Biochemist: The target is the sulfurtransferase TusD from Sodalis glossinidius: MSLDYCLMVTGPAYGNQRASSALQFARALLECGHRLGTVFFYQDGVHNANRLSAPAGDEVDLVRAWHELAQQHQVALHVCAAAALRRGVTDALQASLLKRSGENLQPGFELSGLGSLVQAALGCDRFIQF

The starting binder is this nanobody: QVQLQESGGGLVQPGGSLRLSCAASGYTPDFFFMNWVRQAPGEGREWVSGIVVAEGGTYYADSVKGRFTIARDNVKNTLYLLMDSLKSDDTAVYYCARRGPVGDPRLPSTYWGQGTQVTVSS

Modelled complex:
Amino acid sequence: MSLDYCLMVTGPAYGNQRASSALQFARALLECGHRLGTVFFYQDGVHNANRLSAPAGDEVDLVRAWHELAQQHQVALHVCAAAALRRGVTDALQASLLKRSGENLQPGFELSGLGSLVQAALGCDRFIQF
Amino acid sequence: QVQLQESGGGLVQPGGSLRLSCAASGYTPDFFFMNWVRQAPGEGREWVSGIVVAEGGTYYADSVKGRFTIARDNVKNTLYLLMDSLKSDDTAVYYCARRGPVGDPRLPSTYWGQGTQVTVSS
């Protein structure tokens, strides 16, 4: 039976295994024929969307890997706007409004509010946190 | 496992007020979202209001903003919906839905109550 999944990632891209575990789970569920509509990055998880991250030479580039997953499988990558801005992750629009000189949101990610997480979670069969 | 029971519905005149309650019993996993959802006769379910438990943030559908208030009593494990300035369009069965992200994908992610009827008519 095919199920619709929503994932919430609260762990950063590096420093622990939570985000890499989330990516592995996402790939596995898609490989098994399930659907993944949304991955929502919350709290420290917003760092998964920072394209300026520089992994160590033999580490997986998780920021790029999330982008590739979204392109391949049409997964919405939502980043909590409040959590992101507090942690120095921003898109071009918010950078301009806040009079910052640059932006660092990885392509494929979108800043959004917790209301979009509520809607995504209500619309799915499985809601898993990492 | 958790069981949810709504109460507080009834018949009210337009402009009236009601307070809905949703009590949880049994084993309760951590809930991240606590929500009210309503269903009018012959229509689909409409999300009404929700709480993100971790930060206490409250969210409302535009159709009820300014008239409804969602609240939670952590000690009683009870969710409330205070409904003021009720209109005929608010007539529906109101369900509470508690949704937690889960670490074990074998567990249910959403628990629904049985519903309580709200009827607004003159």

How does it sit on TusD?

Structural biologist: It has no reliably predicted position. Structures and outcomes here are computed, not measured, with each effect reflecting how a model rates the interface. Numbering runs sequentially along each chain, without an antibody scheme.

Biochemist: The first round changes leucine 107 to tyrosine, in the binder's CDR3 loop. What happens?

Structural biologist: The predicted effect is negative, so the starting design stays. Neither version can be placed with confidence, leaving no contacts to explain why.

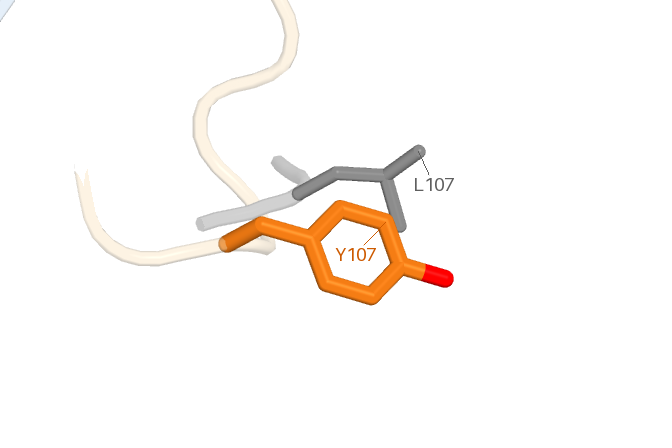
Leucine 107 (gray) to tyrosine (orange), with the old binder overlaid on the new pose and no target residue (otherwise blue) close enough to draw. Here and below, any dashes link polar atoms that lie close in one sampled model; the text counts only contacts that most of the models share.

Biochemist: What about glutamate 55 to tyrosine in CDR2, together with arginine 99 to leucine in CDR3?

Structural biologist: The pair is predicted to be tolerated, without a gain, and is not kept. The pose remains uncertain, and the separate effects are unknown.

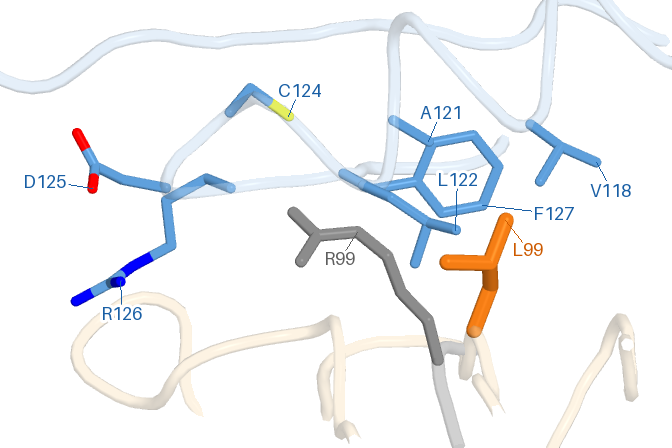
Arginine 99 to leucine, with target residues including Ala121, Leu122 and Phe127.

Biochemist: And valine 102 to isoleucine, in CDR3?

Structural biologist: Predicted binding is essentially unchanged, so valine stays. With one more carbon there, the binder still has no dependable placement.

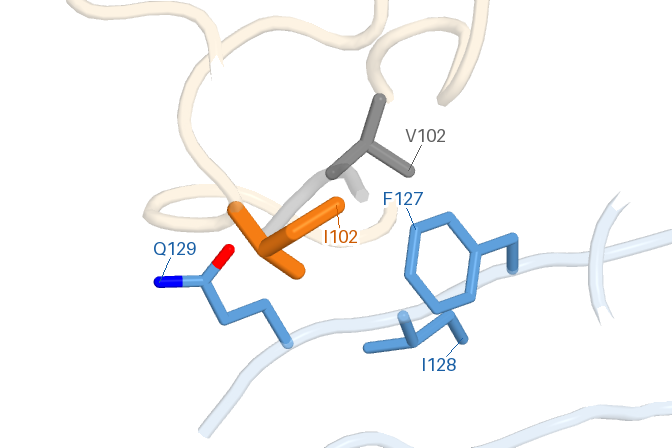
Valine 102 to isoleucine, with target Phe127, Ile128 and Gln129.

Biochemist: What does arginine 99 to valine do?

Structural biologist: It is predicted to boost binding, giving the best design so far. A credible pose emerges, with binder Val99 nestled against the target's helical Ala121 and Leu122 and its strand residue Phe127. A compact nonpolar side chain plausibly suits this greasy patch better than long, charged arginine. Leucine brought no gain earlier, so shape may matter too, although its companion substitution clouds that comparison.

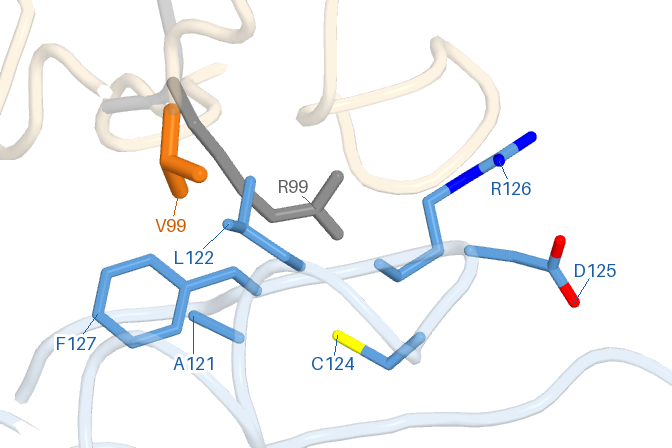
Arginine 99 to valine, with target residues including Ala121, Leu122 and Phe127.

Biochemist: With Val99 carried forward, how does serine 109 to aspartate fare in CDR3?

Structural biologist: It is predicted to be severely damaging and is dropped. Binder Ser109 makes a backbone-to-backbone hydrogen bond with target Asp125, rests against Arg126 and Phe127, and hydrogen-bonds to Phe127's backbone. With aspartate, the whole pose becomes uncertain. A negative charge may be unwelcome beside the target's backbone carbonyls and Asp125.

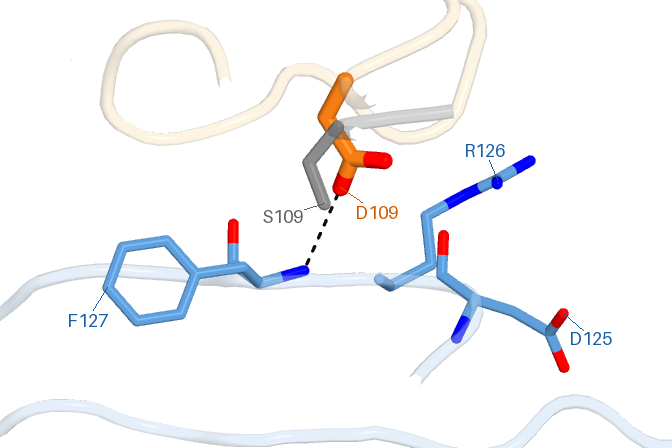
Serine 109 to aspartate, with target Asp125, Arg126 and Phe127.

Biochemist: Suppose CDR3 takes both glycine 100 to glutamine and glycine 103 to threonine?

Structural biologist: The predicted effect is strongly positive, and both join the best design so far. Binder Gln100 only grazes target Phe127, as glycine did. Binder Thr103 brushes target Gln129, where glycine had no consistent contact. Such light contacts hardly explain the gain. Replacing flexible glycines may steady the loop, but neither substitution can be credited alone.

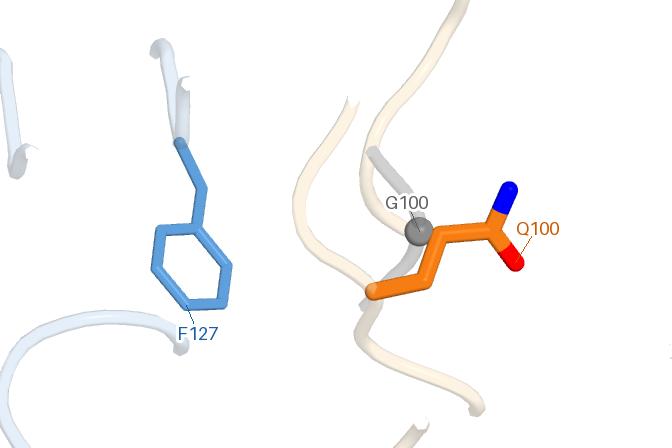
Glycine 100 to glutamine, with target Phe127.

Biochemist: On that background, what about valine 102 to threonine?

Structural biologist: That is predicted to diminish binding, so valine remains. Both residues pair their backbone with target Phe127 and Gln129 through hydrogen bonds. Elsewhere, some contacts form, but binder Phe33 loses target Phe127 and binder Val99 loses target Ala121. Threonine resembles valine in shape, so its polar hydroxyl may be what unsettles the packing.

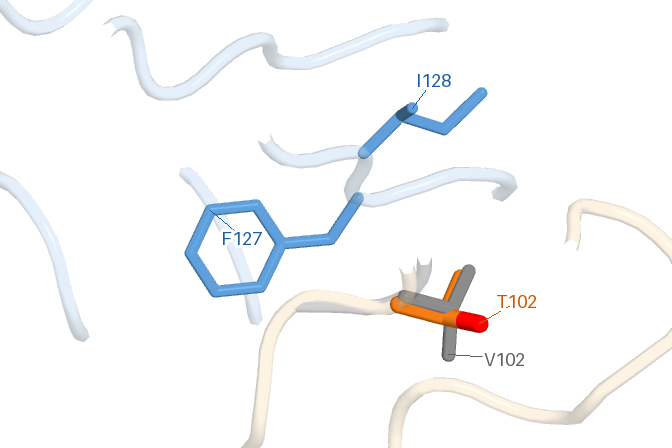
Valine 102 to threonine, with target Phe127 and Ile128.

Biochemist: Over in CDR2, what comes of valine 52 to tryptophan?

Structural biologist: It is predicted to be advantageous and becomes part of the best design so far. Valine touched only the target's helical Leu114. Tryptophan keeps that contact and reaches target Tyr42 on a strand, adding packing and a hydrogen bond. Binder Phe31 also gains target Gln43 and Gln129, while binder Phe33 trades target Phe127 for Leu114. A larger hydrophobic side chain probably fills this space better.

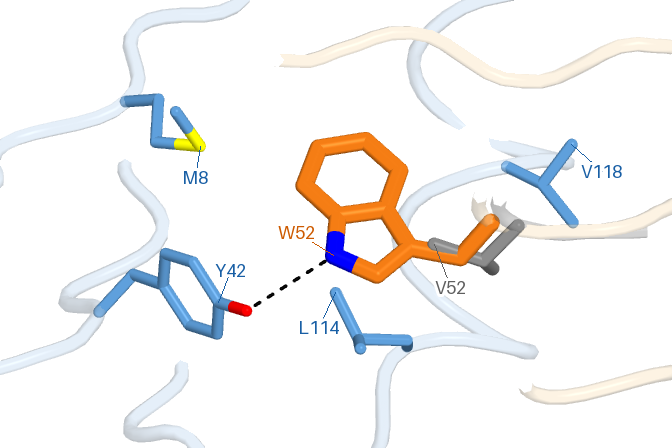
Valine 52 to tryptophan, with target Met8, Tyr42, Leu114 and Val118.

Biochemist: The next round pairs tryptophan 52 to valine with proline 101 to alanine in CDR3. The result?

Structural biologist: The predicted effect is strongly negative, and neither is kept. Binder position 52 loses target Tyr42. Binder Pro101 lay against target Met8, Phe127 and Gln129, whereas alanine retains only Phe127. Binder Phe31 also loses contacts as its neighbor Phe32 gains some. The drop seems larger than reversing the previous round would explain, suggesting that proline matters too.

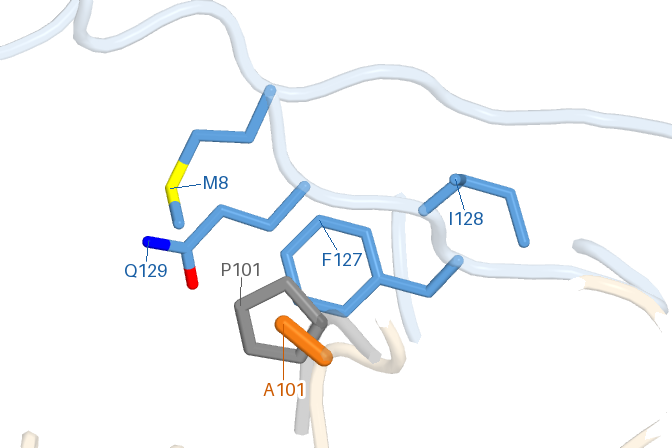
Proline 101 to alanine, with target Met8, Phe127, Ile128 and Gln129.

Biochemist: How does valine 102 to isoleucine do now, in the best design so far?

Structural biologist: Here it is predicted to be damaging, so valine stays. The backbone bonds to target Phe127 and Gln129 persist, and isoleucine even adds contact with target Ile128, so the contacts don't explain the loss. Perhaps its extra bulk only matters once the binder has a defined pose.

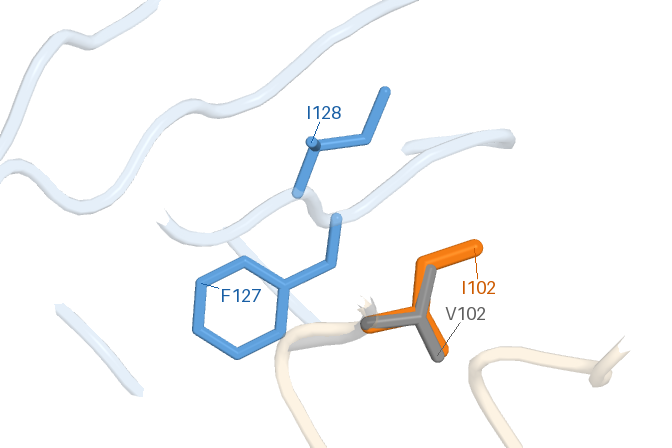
Valine 102 to isoleucine, with target Phe127 and Ile128.

Biochemist: And tryptophan 52 to leucine?

Structural biologist: Leucine is predicted to be tolerated, performing about equally, and tryptophan is retained. Leucine still meets target Leu114 but gives up both packing and hydrogen bonding with Tyr42. Binder Phe31 and Thr103 shed contacts too. This suggests that hydrophobic bulk beyond valine's matters more than tryptophan's hydrogen bond.

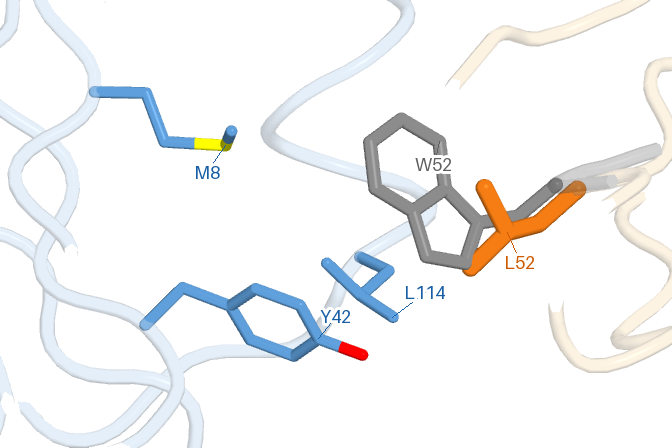
Tryptophan 52 to leucine, with target Met8, Tyr42 and Leu114.

Biochemist: What follows from proline 101 to leucine?

Structural biologist: It is predicted to diminish binding sharply, so proline stays. Leucine holds no stable contact and the pose shifts. Binder Phe32 takes over proline's target partners, Met8, Phe127 and Gln129, while binder Phe31 leaves target Met8, Tyr42 and Gln43. Together with the alanine variant, this suggests that proline's ring supplies a fit and loop shape that hydrophobicity alone cannot.

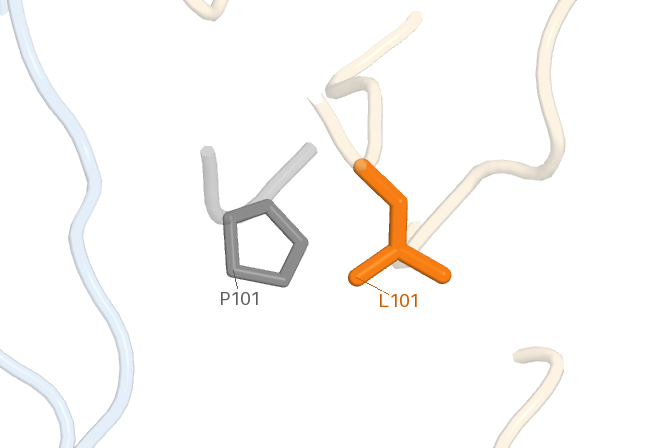
Proline 101 to leucine, with the old binder overlaid on the new pose and no target residue near enough to draw.

Biochemist: What about glutamate 55 to leucine?

Structural biologist: The predicted effect is very negative, and glutamate is kept. Binder Glu55 both leans on target Tyr42 and hydrogen-bonds to it. Leucine preserves only the packing, and binder Phe31 loses target Met8, Tyr42 and Gln43. The polar contact may anchor this side of the interface. Tyrosine was tolerated here earlier, but alongside another substitution and without a settled pose to disrupt.

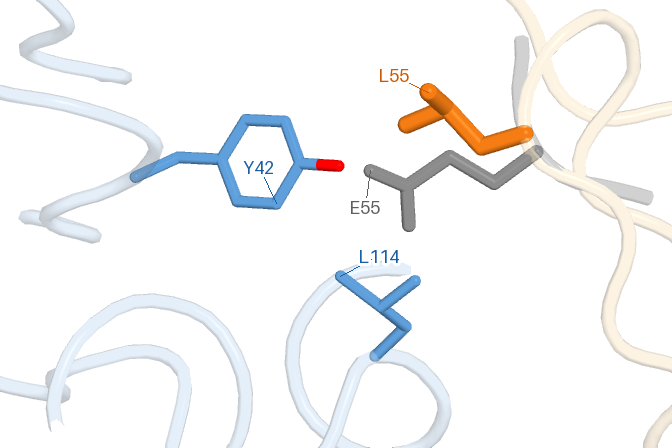
Glutamate 55 to leucine, with target Tyr42 and Leu114.

Biochemist: And glutamine 100 to isoleucine?

Structural biologist: That substitution is predicted to be damaging and is set aside. Either residue only skims target Phe127. Binder Val102 and Pro105 gain contact with target Ile128, but binder Pro101 and Thr103 lose target Gln129. Isoleucine branches close to the backbone and may reshape the loop unfavorably.

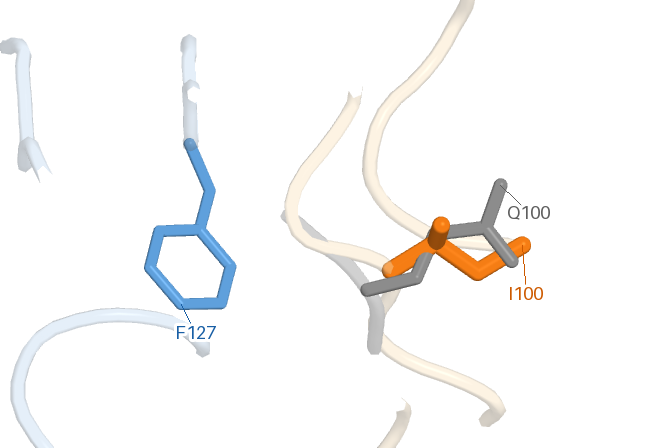
Glutamine 100 to isoleucine, with target Phe127.

Biochemist: Which design comes out best overall?

Structural biologist: The one combining valine 52 to tryptophan, arginine 99 to valine, glycine 100 to glutamine and glycine 103 to threonine. It is predicted to bind far better than the start, with a confidently modelled interface. Its sequence is: QVQLQESGGGLVQPGGSLRLSCAASGYTPDFFFMNWVRQAPGEGREWVSGIWVAEGGTYYADSVKGRFTIARDNVKNTLYLLMDSLKSDDTAVYYCARVQPVTDPRLPSTYWGQGTQVTVSS

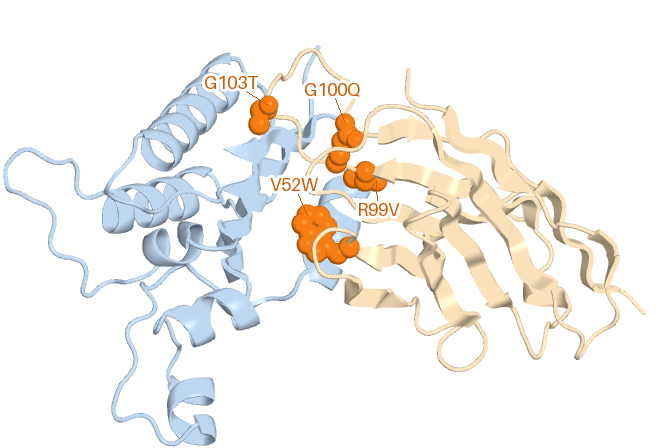
The final complex, with the target pale blue, the binder pale orange and side chains that differ from the start as orange spheres.

Biochemist: So what does this target want from a binder?

Structural biologist: The predictions favor a CDR3 that hydrogen-bonds to the target's strand backbone at Phe127 and Gln129, surrounded by nonpolar packing. In the binder, that means compact, hydrophobic Val99, rigid Pro101, valine at 102 and small, neutral Ser109, with Gln100 and Thr103 preferred as a pair over glycines. In CDR2, they favor a sizeable hydrophobe at 52, tryptophan or leucine, against target Leu114, and a hydrogen-bonding glutamate at 55 for target Tyr42.

Binder aromatics complete the modelled interface, though no substitution tests them: Phe33, Trp47 and Tyr59 cover the target's helical surface from Leu114 to Leu122, and binder Phe31 sits by target Met8 and Tyr42. In this pose, the predictions argue against aspartate at binder position 109, leucine at 55, replacing Pro101, isoleucine at 100, and either threonine or isoleucine at 102.